The target was serine acetyltransferase from Bacillota, an enzyme of cysteine biosynthesis; the sequence used may represent only one domain.

Target sequence: MWNILGLLCGFSIGLNCFEKGLSISHIGTIVVNHEAKIGENCRLHVCTNIGTGSPKIGNNVYIGPGAKIFGKIQVADGTQIGANAVVNKDFLEVNRTIVGVPAHYVEK

The site was a surface of short strands and loops, approached by a 63-residue helical minibinder.

Starting binder: SREEYIRTLKALIYAYNEDRYEYYKIKNSKKLSKKTKRIILRIIRRQLYIIRRQIRSLIRKIQ

Backbone model:
Amino acid sequence: MWNILGLLCGFSIGLNCFEKGLSISHIGTIVVNHEAKIGENCRLHVCTNIGTGSPKIGNNVYIGPGAKIFGKIQVADGTQIGANAVVNKDFLEVNRTIVGVPAHYVEK
Amino acid sequence: SREEYIRTLKALIYAYNEDRYEYYKIKNSKKLSKKTKRIILRIIRRQLYIIRRQIRSLIRKIQ
């Protein structure tokens, strides 16, 4: 199903980067570098870019629309990445929300 | 920090250039209908605008 939908929606995704359970919410462009590693049950919005540097993204991560993830970094399980956030450093605390350009934790 | 801002700026410029590449790839496609092109190109143009504003804002913080 998603091969045909991806062609119609302009997706540029290498499926080998993802563990099982990937969910893509809307029509739009998505760019994922082949060196990226994304865990299970990732929720990926449109206009996102998971770029160079071999980023490692954990399980159950939400990647909001327009988010950009670059560098040799790690993003912990359960992280919620806000819309248009730019993630270019490690975020190792699980189940937290990060936002902004550059991204930072949302404080409790 | 200034170093973090510069690193973020480089990431945004890279993403901007990738979105420009996707823009022309879609625009020049012979496989997509006019309607599909129009929808996707509008989305990419909006993204390019957002990135441009993020770059301008970040440059002000560096200066």

The binder's first helix lay against target F70, V86, V101 and P102, with polar links to N49, N88 and K89. Its second helix reached target C9, T29, C47, K68, N84 and V101. Each trial mutated the parent, meaning the best design so far. All structures and binding effects were computed estimates, which only experiments could confirm.

Carrying L12→F, the binder was predicted to attach far less firmly. L12, in the first helix, had rested against target V86, and the variant could not be placed reliably on the target. A rigid aromatic ring was probably too bulky for the space that leucine filled.

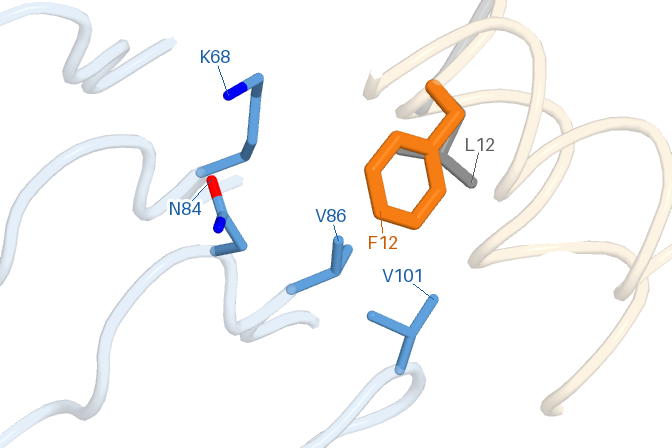
L12→F, laid onto the parent's pose near target K68, N84, V86 and V101, with the old side chain gray, the new one orange and target residues blue. The close-ups each come from a single predicted structure, whose polar contacts are dashed; the description keeps to bonds found in a majority of the models.

With Q47→L and K61→E, predicted binding came out much weaker than for the parent. In the second helix, Q47 had lain against target C47, while K61 only grazed target V101. No dependable pose emerged. Leucine may have been a poor substitute for a polar group near target K68, although the two mutations were not separated.

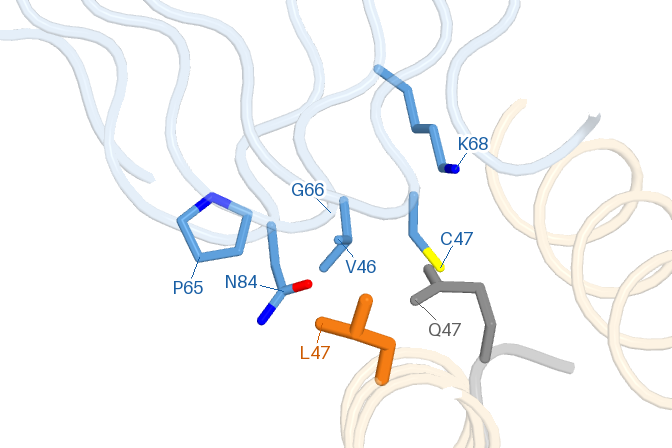
Q47→L near target V46, C47, K68 and N84.

The R7→V, A15→L variant lost affinity in the model, and its placement was uncertain. R7 had only brushed target N88, whereas A15 sat against target K68 and F70. Crowding at this close approach of the first helix was a plausible cause.

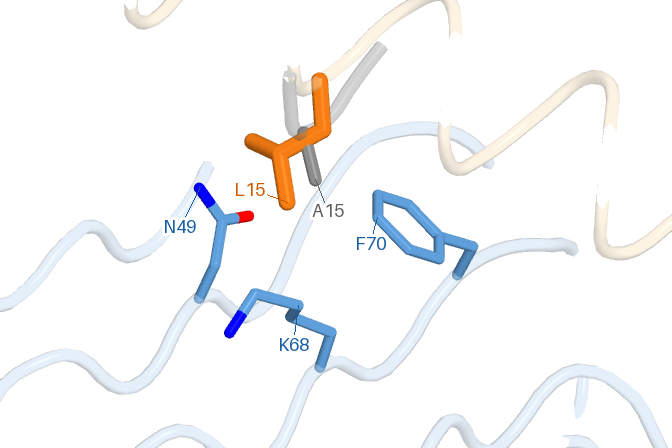
A15→L beside target N49, K68 and F70.

Computed binding after E4→L and K61→L was worse than that of the parent, again without a trustworthy pose. E4 had touched target P102 and formed a salt bridge with target K89. Leucine cannot pair with a charge, which may have mattered more than the change at the peripheral K61.

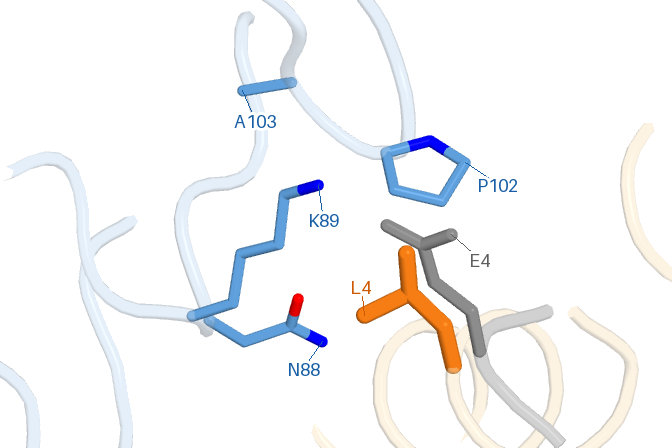
E4→L near target N88, K89 and P102.

Carrying E22→Y and I40→E, the binder was expected to attach more firmly, and it became the parent. E22 had skimmed target G10, S12 and V31; the tyrosine touched only V31, lightly. Position 40 exchanged packing on target C9 for a faint contact with target T29. Elsewhere, binder L58 settled onto target V101 and binder I44 lost its packing on T29. These modest shifts did not clearly explain the gain or assign it to either mutation.

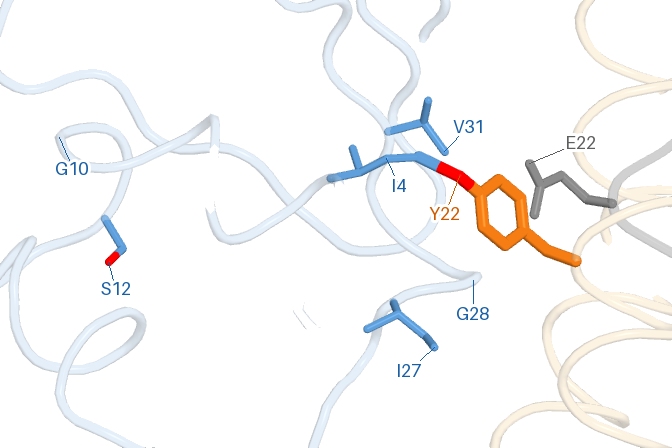
E22→Y near target G10, S12 and V31.

With A11→I, modelled binding came out stronger than for the parent, and the mutation was kept. Alanine had reached only target F70, but isoleucine extended from the first helix to target V86 and N88 as well. The branched hydrocarbon apparently filled spare room on a largely nonpolar patch.

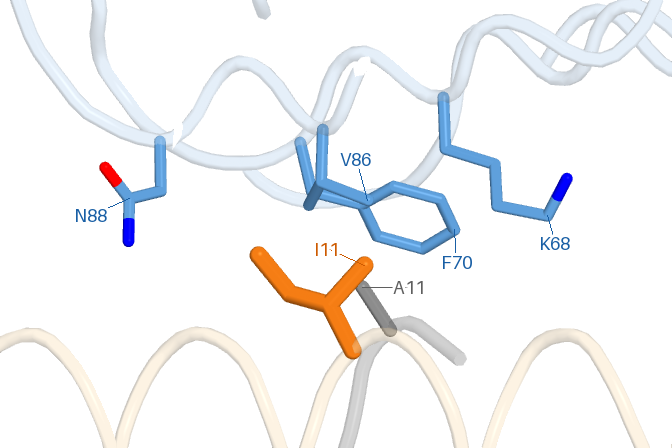
A11→I among target K68, F70, V86 and N88.

The I50→Y variant lost much of its predicted affinity. I50, in the second helix, had packed against target N84, which tyrosine scarcely reached. Binder I43 gained contact with target V46, while binder I51 lost target K68. The large ring seemed to fit poorly and to disturb the seating of the helix.

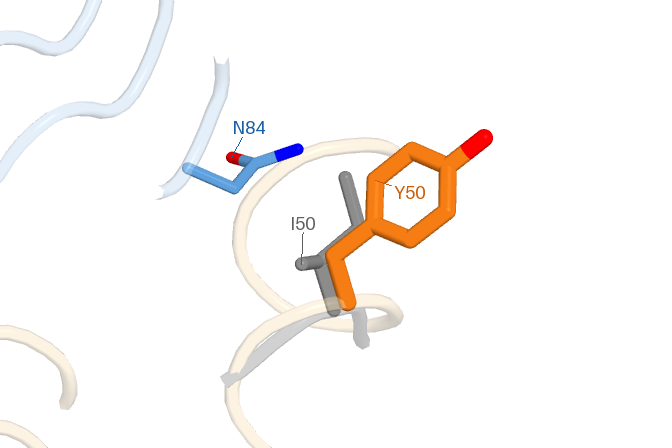
I50→Y beside target N84.

Predicted binding after I39→V and I50→N was worse than that of the parent. Neither residue at position 39 made a lasting target contact, but asparagine at 50 gave up the packing on target N84. Together with the tyrosine result, this suggested that isoleucine's compact, nonpolar shape suited the position.

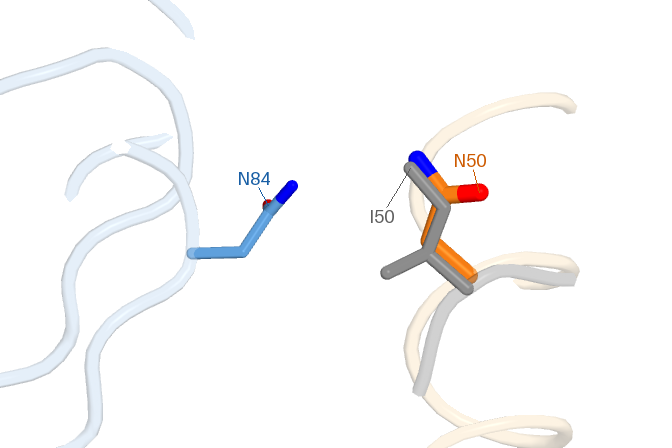
I50→N beside target N84.

Carrying K34→L, the binder was expected to attach with about equal firmness, so the parent was retained. Neither side chain at this second-helix position engaged the target steadily, and the added hydrophobic surface presumably had nothing to cover.

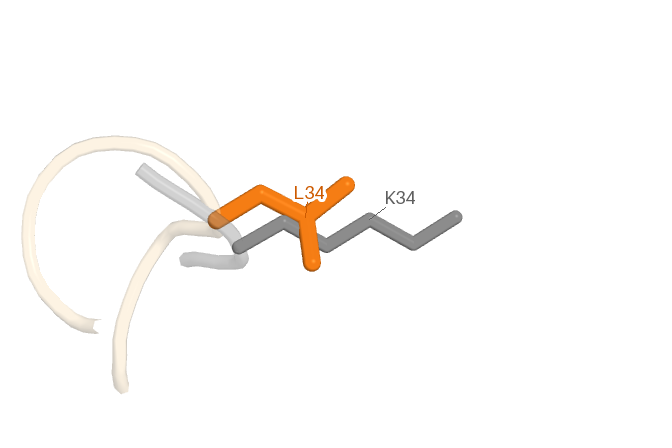
K34→L, with no target residue close enough to be drawn.

With L58→F, computed binding came out weaker than for the parent. Leucine had contacted target V101, and phenylalanine added target P102. Binder E4 also gained a backbone hydrogen bond to target N88, but binder Q54 lost its packing on V101. The ring may have won its extra contact at a neighbor's expense.

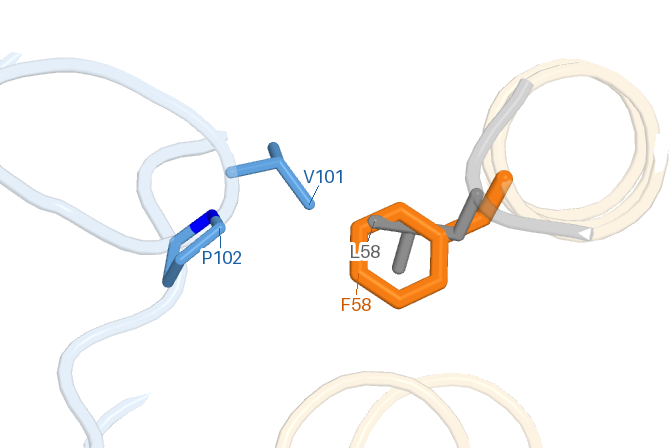
L58→F against target V101 and P102.

The E40→I, Q47→E variant lost affinity in the prediction. E40 had hovered by target I27, G28 and T29, whereas the restored isoleucine grazed target L8 and C9. E47 kept the contact with target C47 and added a salt bridge to target K68, but binder I50 came away from target N84. The new charge pair was evidently not enough, though either mutation could have caused the loss.

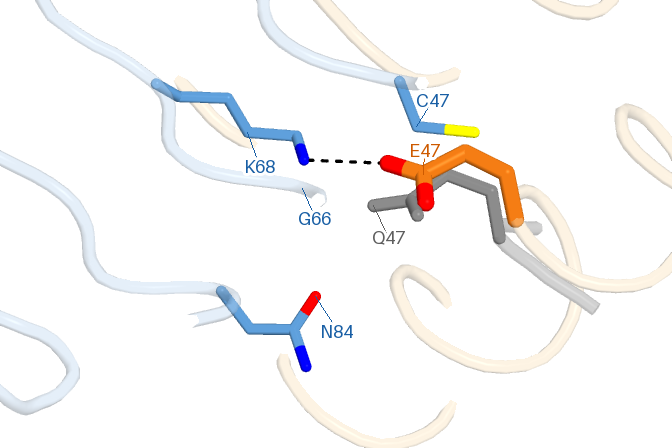
Q47→E near target C47, G66, K68 and N84.

Modelled binding after R42→A and Q54→R was far worse than that of the parent, and no reliable pose was found. R42 had made no steady target contact. Q54, however, had donated a hydrogen bond to the backbone of target N84 and leaned on target V101. The longer, charged arginine probably could not reproduce that geometry.

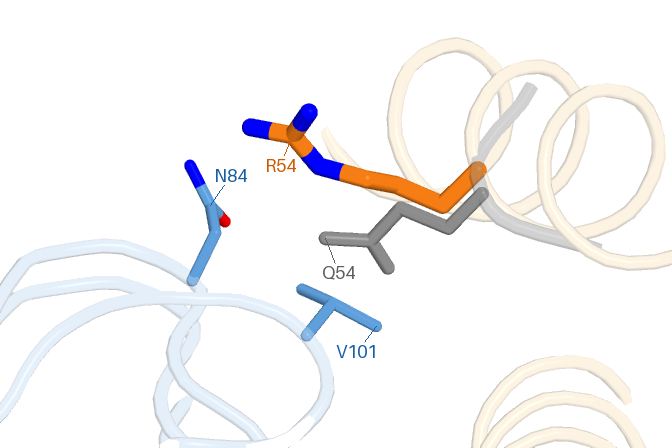
Q54→R near target N84 and V101.

Carrying I43→H and Q47→D, the binder was predicted to attach more firmly, and both mutations passed into the new parent. H43 kept isoleucine's light contacts with target H26 and C47 and also brushed target V46. D47 stayed against C47 and formed a salt bridge with target K68, while binder I51 lost its contact with that lysine. Binder E40 now packed on target G28 and hydrogen-bonded to the backbone of target T29. Aspartate, shorter than glutamate, may have paired the charges with less disturbance, but the partner mutations differed in the two trials, so the credit remained shared.

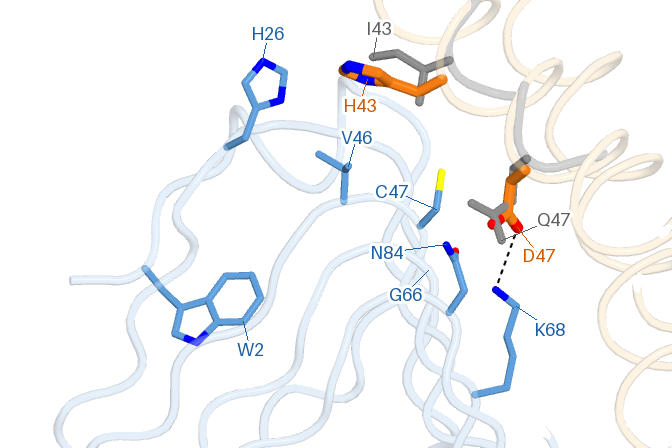
Q47→D and I43→H near target H26, V46, C47 and K68.

With A15→Q and I26→W, predicted binding came out much weaker than for the parent. Q15 added target N49 and F70 to alanine's contact with target K68, including a hydrogen bond to N49. Position 26 traded a light touch on target T29 for packing on target G10. Yet binder I11 lost target N88, and binder I44, by now back against T29, lost it again. The two larger side chains may have displaced established contacts.

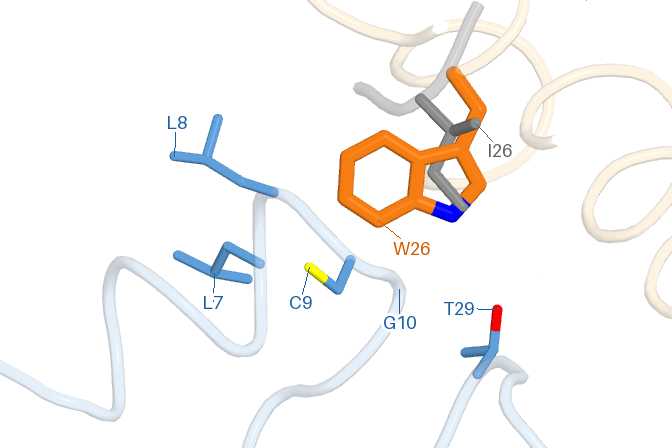
I26→W near target L8, C9, G10 and T29.

The E4→V, L58→P variant suffered a large loss of computed affinity and had no dependable pose. Valine removed the charge that paired with target K89. Proline replaced the leucine lying on target V101 and, lacking a backbone NH, was likely to distort the second helix. Either could have been responsible.

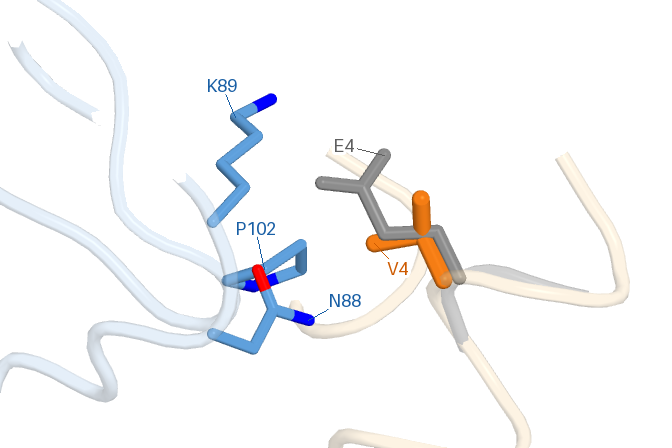
E4→V, laid onto the parent's pose near target N88, K89 and P102.

Predicted binding after A15→R and K61→I was far worse than that of the parent. R15 contacted target N49 as well as K68, bringing like charges together, while I61 lost the faint touch on target V101. Binder T8 left V101, and the hydrogen bonds from binder E18 to target N49 and binder E40 to target T29 disappeared. Leucine, glutamine and arginine at position 15 had now all accompanied losses, suggesting limited room, although none was tested alone.

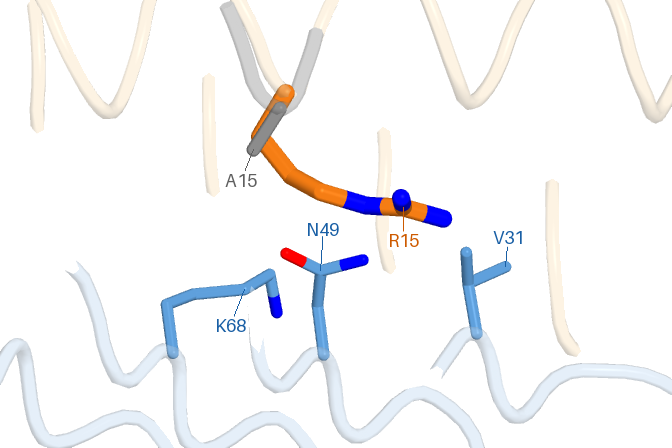
A15→R near target V31, N49 and K68.

Carrying K61→D, the binder was expected to attach about as firmly as the parent, which was retained. Aspartate lost the glancing contact with target V101. Tolerance of this charge reversal suggested that the earlier losses involving position 61 arose mainly from the accompanying mutations.

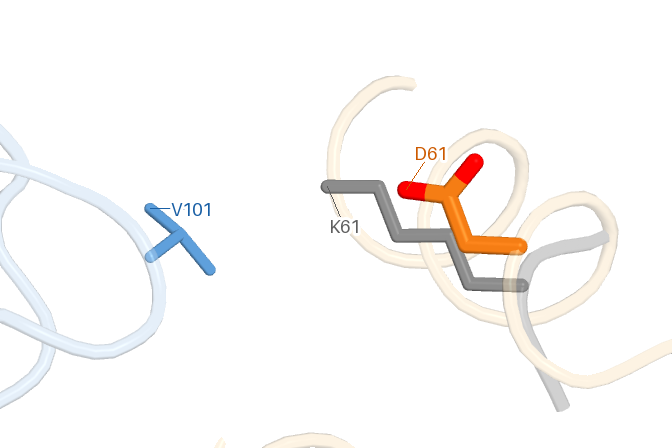
K61→D near target V101.

The best design combined A11→I, E22→Y, I40→E, I43→H and Q47→D. It was predicted to bind far better than the starting design, with a confidently modelled interface.

Final binder: SREEYIRTLKILIYAYNEDRYYYYKIKNSKKLSKKTKRIELRHIRRDLYIIRRQIRSLIRKIQ

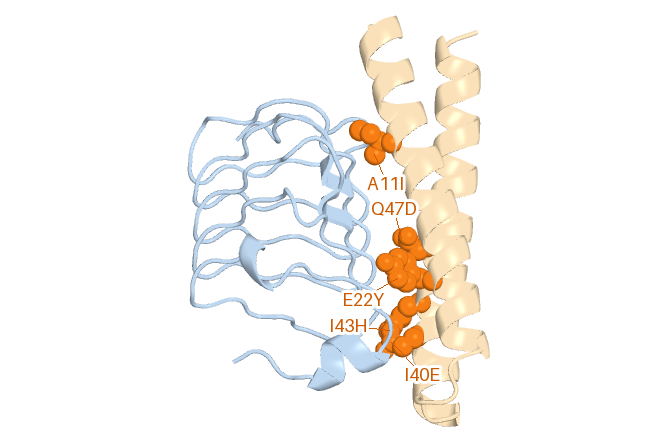
The final complex, with the target pale blue, the binder pale orange and the side chains that differ from the start as orange spheres.

Overall, the predictions favored closely fitted side chains on the target's nonpolar patch of F70, V86, V101 and P102. Binder Y5, T8, I11, L12, Y14 and L58 covered it, and isoleucine at 11 was the only improvement isolated to one mutation. The model also preferred a small residue at binder position 15 and isoleucine at 50, while Y22 and I44 rested on target V31 and T29.

Around this packing, the favored design set acidic side chains against target lysines, E4 with K89 and D47 with K68. Hydrogen bonds ran from binder T8 and E18 to target N88 and N49, and from binder E40 and Q54 to the target backbone at T29 and N84. Binder positions 34 and 61 tolerated the single mutations tried. The predictions argued against aromatic rings at 12, 50 and 58 and, less directly, against bulk at 15, arginine at 54, removal of the charge at 4 and proline in the second helix. New contacts were of little value when they displaced those already holding the interface together.